# A minibinder against the MurE ligase

The target was a bacterial UDP-N-acetylmuramoyl-L-alanyl-D-glutamate--2,6-diaminopimelate ligase (MurE).

Target sequence: MAGQLFTVVVDYAHTEDALVRLLTAAEALKVGRIITVFGCGGDRDRGKRPKMGAAAVRYSDVVILTSDNPRTEDPHAILDQVEGGVIEALQQRPHVQYRKIADRRQAIEEAVREACSTDMVLIAGKGHEDYQIVGTEKLHFDDREVARSAIQRLGIEI

Starting minibinder: MLFVEIKSKGYEASFRIYNKDGEELLNLSFIALSKEQAERAQKKFLKPEMKYLKKKYGEEFKFV

All structures and binding outcomes described here were computed predictions, and none was measured experimentally.

## The third strand and adjoining loop

The first step changed the binder's Phe30 to His, and the variant was predicted to bind worse. Both rings, projecting from the binder's third strand, lay against the target's Val9. Histidine is more polar and probably made a poorer partner for that hydrocarbon side chain. The starting sequence remained the working design.

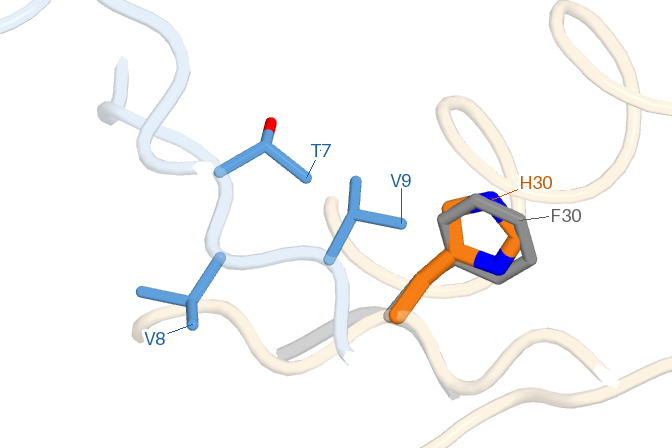
Phe30 to His beside target Thr7, Val8 and Val9, with the old side chain in gray, the new one in orange and target residues in blue. Throughout, dashed lines are the polar contacts of just the one model drawn; some don't hold up in repeat predictions, and the text doesn't count them.

The Phe30 to Lys variant was expected to bind far less tightly than the working design. The complex could no longer be modelled with confidence, so no new contacts could be assigned. Burying a charge beside the target's Val9 would be costly, which may explain the result. Phe30 was kept.

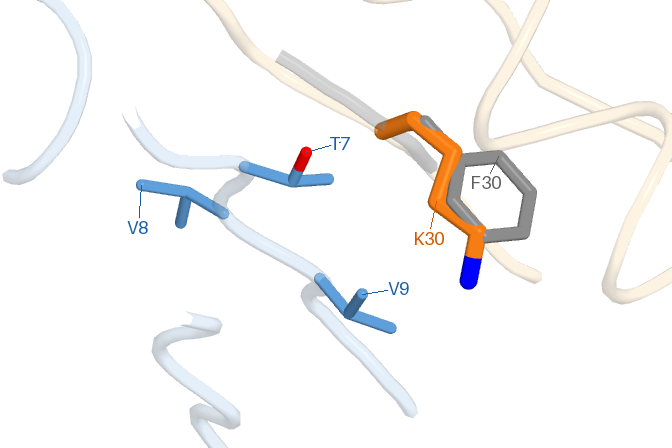
Phe30 to Lys, with target Thr7, Val8 and Val9.

After mutation of the binder's Leu33 to Arg, predicted binding was essentially unchanged. In the loop following the strand, leucine had touched the target's Gln4, Leu5, Phe6 and Ile156, whereas arginine reached only the first two. This site may have been open enough for the charged tip to remain solvated. The mutation was not adopted.

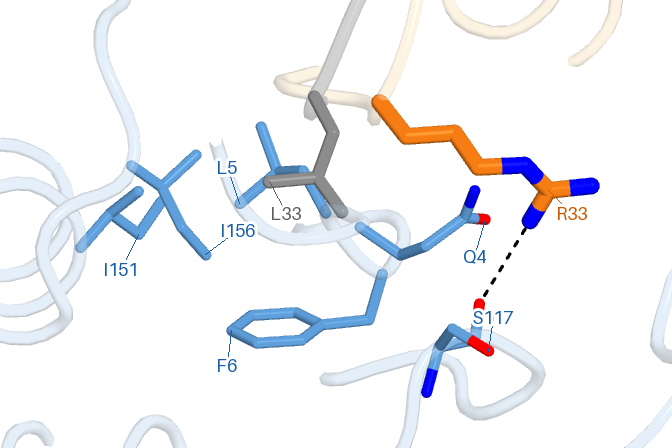
Leu33 to Arg near target Gln4, Leu5, Phe6 and Ile156.

## The helix and its flanking contacts

Changing the binder's Tyr52 to Phe brought no real departure from the working design in predicted affinity. This helix residue rested against the target's Arg21 with or without its hydroxyl, suggesting that the group contributed little. Tyrosine stayed.

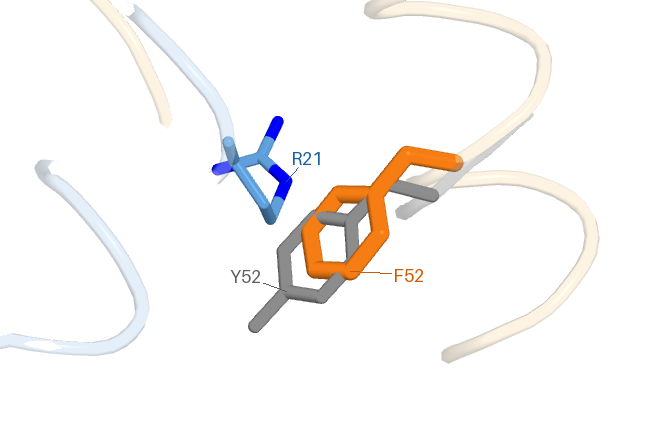
Tyr52 to Phe beside target Arg21.

The Tyr52 to Leu variant was also predicted to bind about as well as the working design, and was set aside. Leucine made no persistent contact with the target, so even the ring's contact with target Arg21 appeared dispensable.

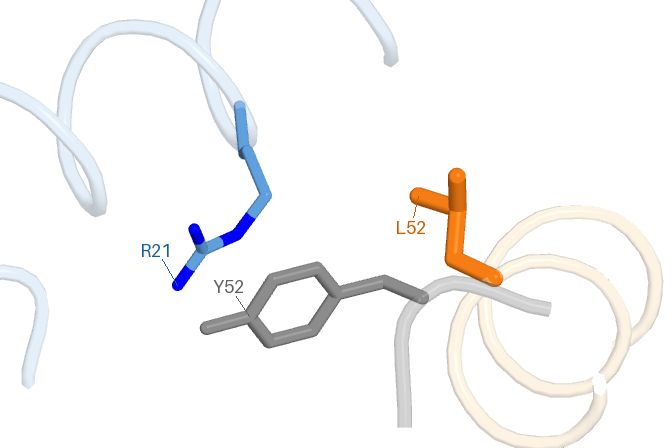
Tyr52 to Leu, with target Arg21.

The next step combined Phe30 to Trp with Tyr52 to Glu, giving a binder expected to hold the target far less tightly. Tryptophan reached beyond the target's Val9 to Thr7, Leu29 and Met120, while glutamate only grazed target Arg21. The binder's Phe45 lost its own contact with Met120, so the large indole may have crowded it. Neither mutation was tested alone, however, and both were discarded.

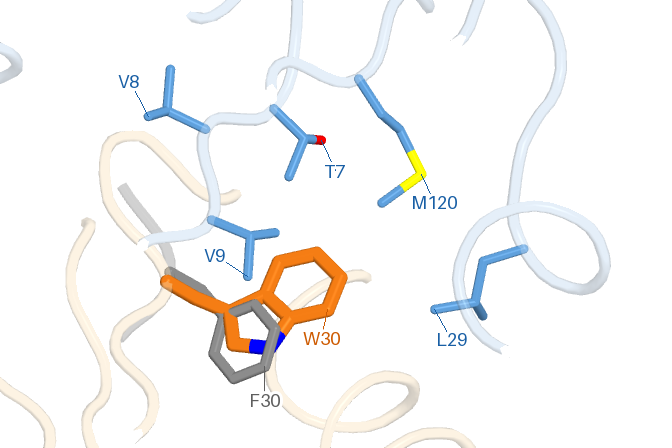
Phe30 to Trp among target Thr7, Val9, Leu29 and Met120.

When the binder's Glu12 was changed to Lys together with Ala41 to Leu, predicted binding was reduced. On the second strand, a salt bridge to the target's Arg148 gave way to two neighbouring positive charges. In the helix, leucine merely brushed target Thr7 and Met120, where alanine had brushed Thr7. Repulsion was a plausible cause, although the paired mutations could not be separated. Neither was retained.

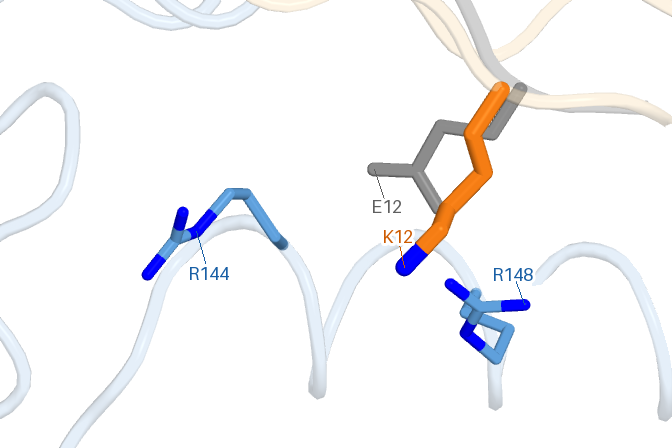
Glu12 to Lys near target Arg144 and Arg148.

## The junction of loop and helix

Mutating the binder's Leu33 to Phe improved predicted affinity over the working design. The ring kept the contacts with target Leu5 and Phe6 and exchanged Gln4 and Ile156 for Ile151, while the binder's Ile31 gained a contact with target Arg148. Since arginine had been tolerated here, hydrophobicity did not seem essential, but a broad ring may have covered this nonpolar patch better than either aliphatic chain. Phe33 entered the working design.

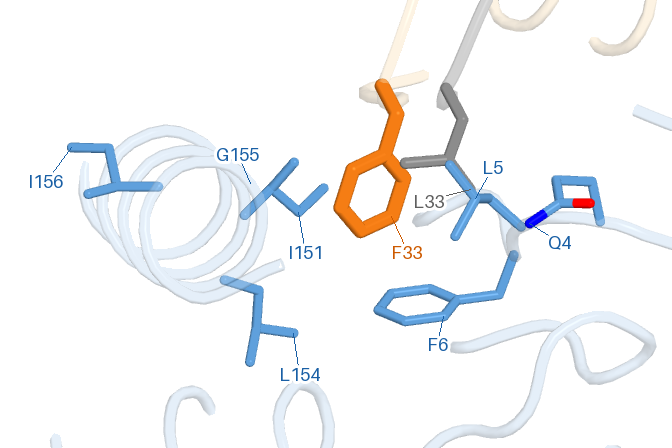
Leu33 to Phe among target Leu5, Phe6, Ile151 and Ile156.

On that background, the Gln37 to Ile variant was predicted to bind better still. The binder's glutamine had hydrogen-bonded to the backbone of target Leu5 and Phe6 and to Thr7. Isoleucine gave up these bonds and kept only the packing against Leu5. The contacts alone did not explain the gain, although exposed hydrogen bonds often add little because water can replace them. Ile37 was carried forward.

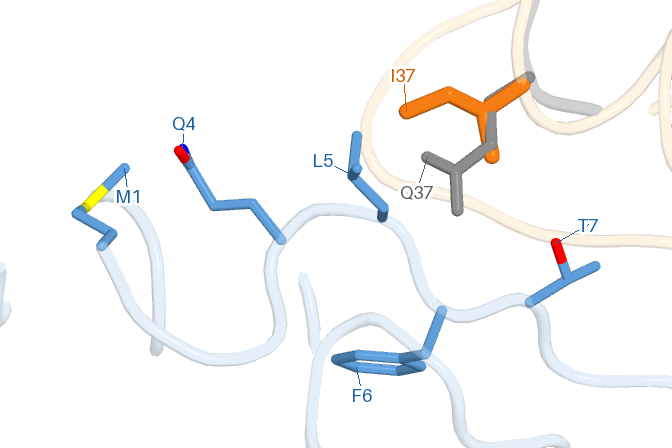
Gln37 to Ile beside target Leu5, Phe6 and Thr7.

## Along the helix and strands

Taken alone, Glu49 to Trp was expected to leave the binder less tightly bound than the working design. This helix glutamate had both packed against the target's Arg21 and formed a salt bridge with it. Tryptophan preserved only the packing, and the binder's Leu26 also lost touch with that arginine. The missing charge pair probably mattered, and Glu49 was kept.

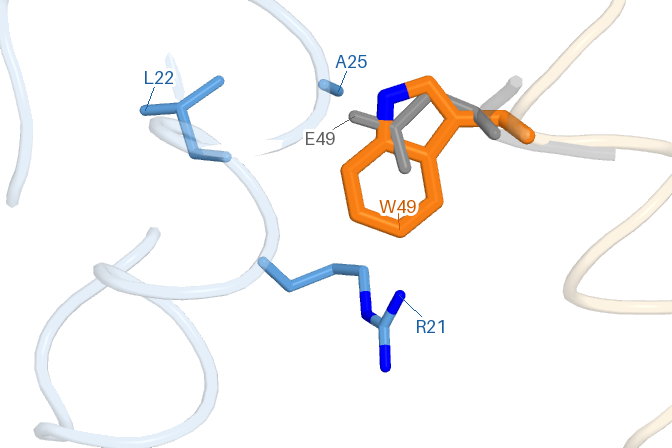
Glu49 to Trp near target Arg21, Leu22 and Ala25.

Following the change of the binder's Ile31 to Val, computed binding stayed about level. Valine preserved the backbone hydrogen bond to target Val8 and the packing against Arg144, Arg148 and Ile151. Both residues are β-branched and suit a strand, and the extra carbon seemed unnecessary. The working design retained isoleucine.

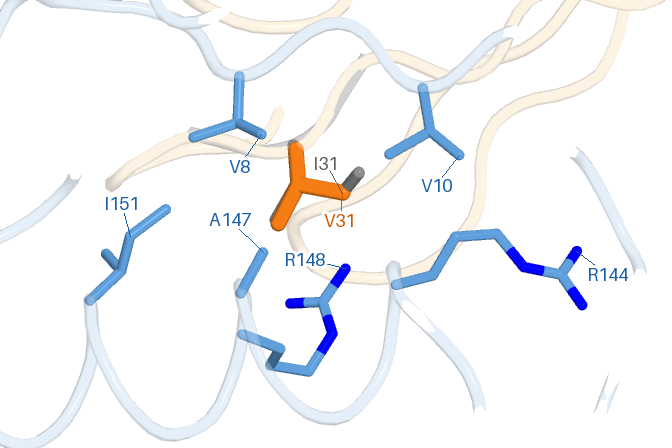
Ile31 to Val with target Val8, Arg144, Arg148 and Ile151.

Replacing the binder's Phe45 with Leu caused a decline in predicted affinity. From the helix, phenylalanine had reached the target's Val9, Ala25, Ala26, Leu29 and Met120. Leucine lost Ala26 and Met120, presumably leaving this hydrophobic pocket underfilled, and was not taken further.

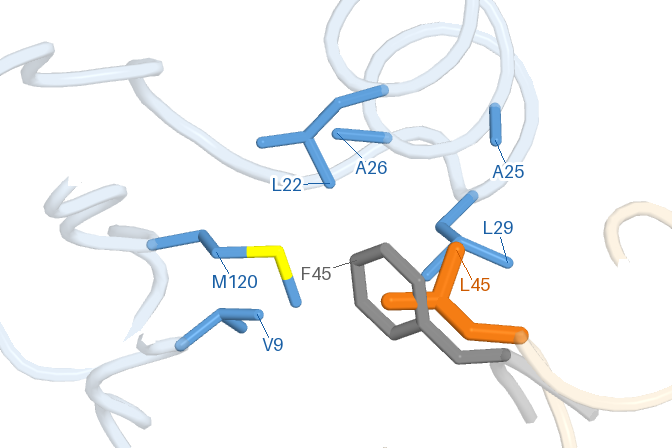
Phe45 to Leu among target Val9, Ala25, Ala26, Leu29 and Met120.

The binder's Lys9 to Glu variant was predicted to bind about as well as the working design. Neither side chain on this first strand engaged the target consistently, which probably explained the indifference to charge reversal. Lysine remained.

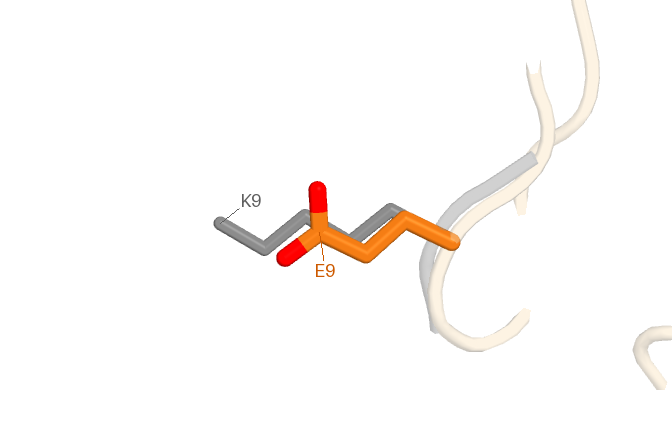
Lys9 to Glu, with no target residue near enough to be drawn.

With Glu49 changed to Leu, the binder was again expected to bind less tightly. Leucine settled against the target's Ala25 and left Arg21 behind. Two different uncharged replacements had now fared worse, strengthening the inference that the salt bridge was valuable. The glutamate was preserved.

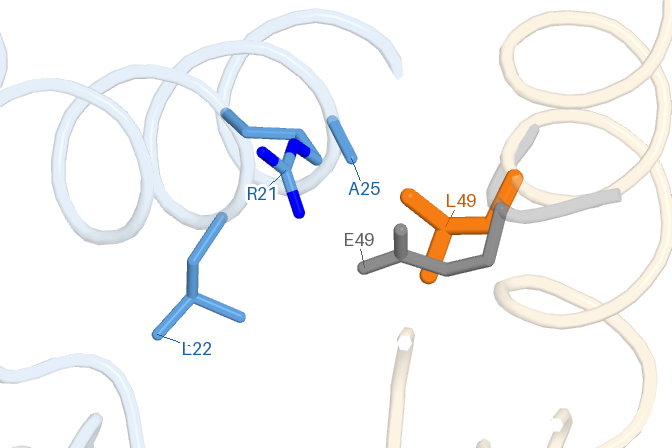
Glu49 to Leu near target Arg21, Leu22 and Ala25.

## The paired strand and the periphery

After the binder's Leu28 was changed to Gln and Phe30 to Val in a single step, predicted binding improved. Leucine had simply rested on the target's Asp11. Glutamine hydrogen-bonded to that carboxylate, touched target Val9 and made a backbone-mediated hydrogen bond with target His128. Valine kept the contact with Val9 but lost one with target Thr7.

Nearby, the binder's Asn27 gained a backbone hydrogen bond with target Tyr12, and its Phe45 reached target Leu22. An amide suits an acidic neighbour, and a compact nonpolar residue at position 30 may have let the strand sit closer. Neither mutation could be credited individually, and both joined the working design.

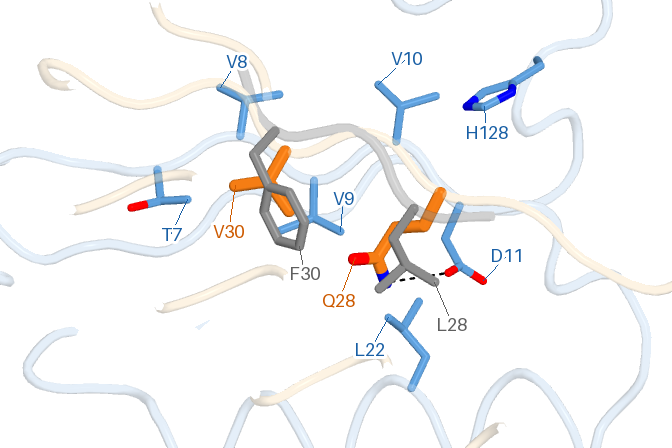
Leu28 to Gln and Phe30 to Val, with target Thr7, Val9, Asp11 and His128.

Changing the binder's Glu24 to Thr made no appreciable difference to predicted affinity. This loop glutamate had only skimmed the target's His128, and threonine made no lasting contact, so little appeared to be at stake. The mutation was left out.

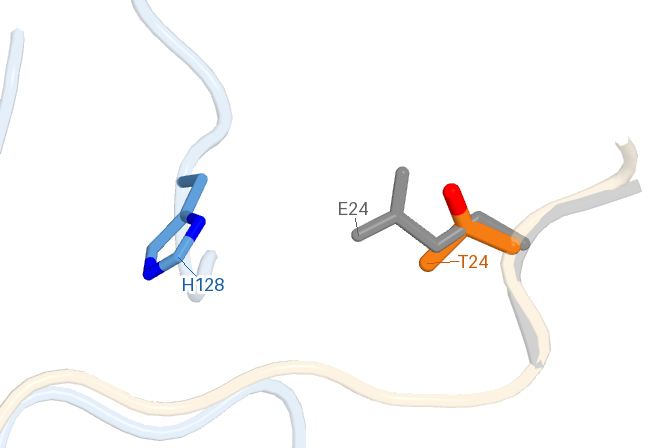
Glu24 to Thr near target His128.

The Glu60 to Asp variant was likewise predicted to bind about as well as the working design, and was not adopted. This binder loop position kept its charge and had no stable target contact in either form.

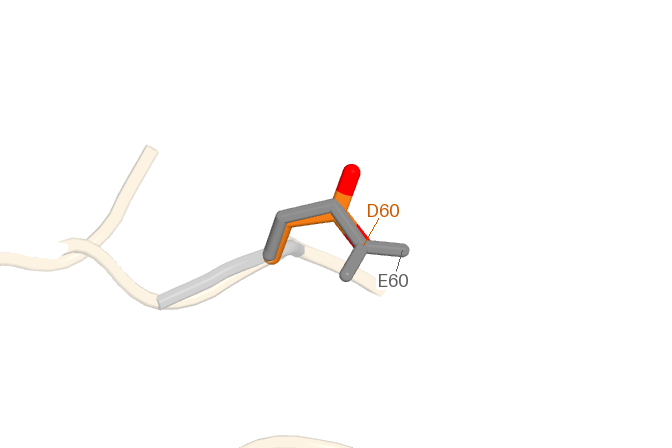
Glu60 to Asp, with no target residue within drawing range.

## The interface as a whole

The best design carried Leu28 to Gln, Phe30 to Val, Leu33 to Phe and Gln37 to Ile. It was predicted to bind far better than the starting sequence, through a confidently modelled interface.

Final minibinder: MLFVEIKSKGYEASFRIYNKDGEELLNQSVIAFSKEIAERAQKKFLKPEMKYLKKKYGEEFKFV

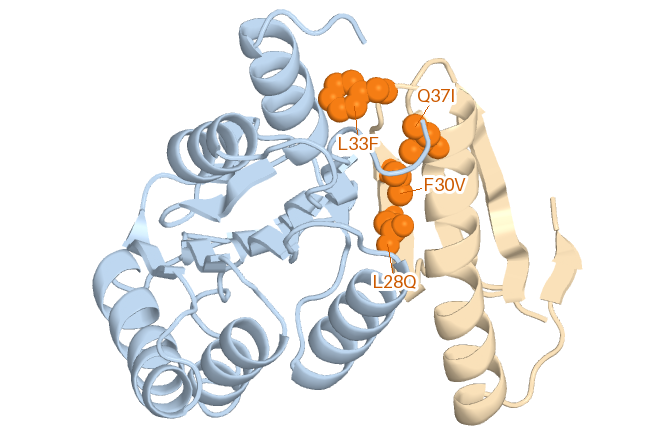
The final complex, with the target in pale blue, the binder in pale orange and the side chains that differ from the start as orange spheres.

The predictions favored a binder that paired its strand with the target's, through backbone hydrogen bonds from binder Asn27, Ser29 and Ile31 to target Tyr12, Val10 and Val8. Along that strand, they favored a hydrogen-bonding amide at position 28, facing target Asp11, in combination with a small hydrophobic residue at 30, over target Val9. Isoleucine and valine served equally at 31.

Elsewhere on the binder, phenylalanine was preferred at 45, in the pocket bounded by target Val9, Leu22, Ala25, Ala26, Leu29 and Met120, and at 33, beside target Leu5 and Phe6. Isoleucine was preferred to glutamine at 37. Glutamate was favored at 49, opposite target Arg21, and less certainly at 12, opposite target Arg148. Binder positions 9, 24, 52 and 60 tolerated the single mutations tried.

The predictions argued against polar or positively charged residues at binder position 30, a smaller side chain at 45 and loss of the acid at 49. Tryptophan at 30 and lysine at 12 also looked unfavorable, although each was seen only alongside a second mutation.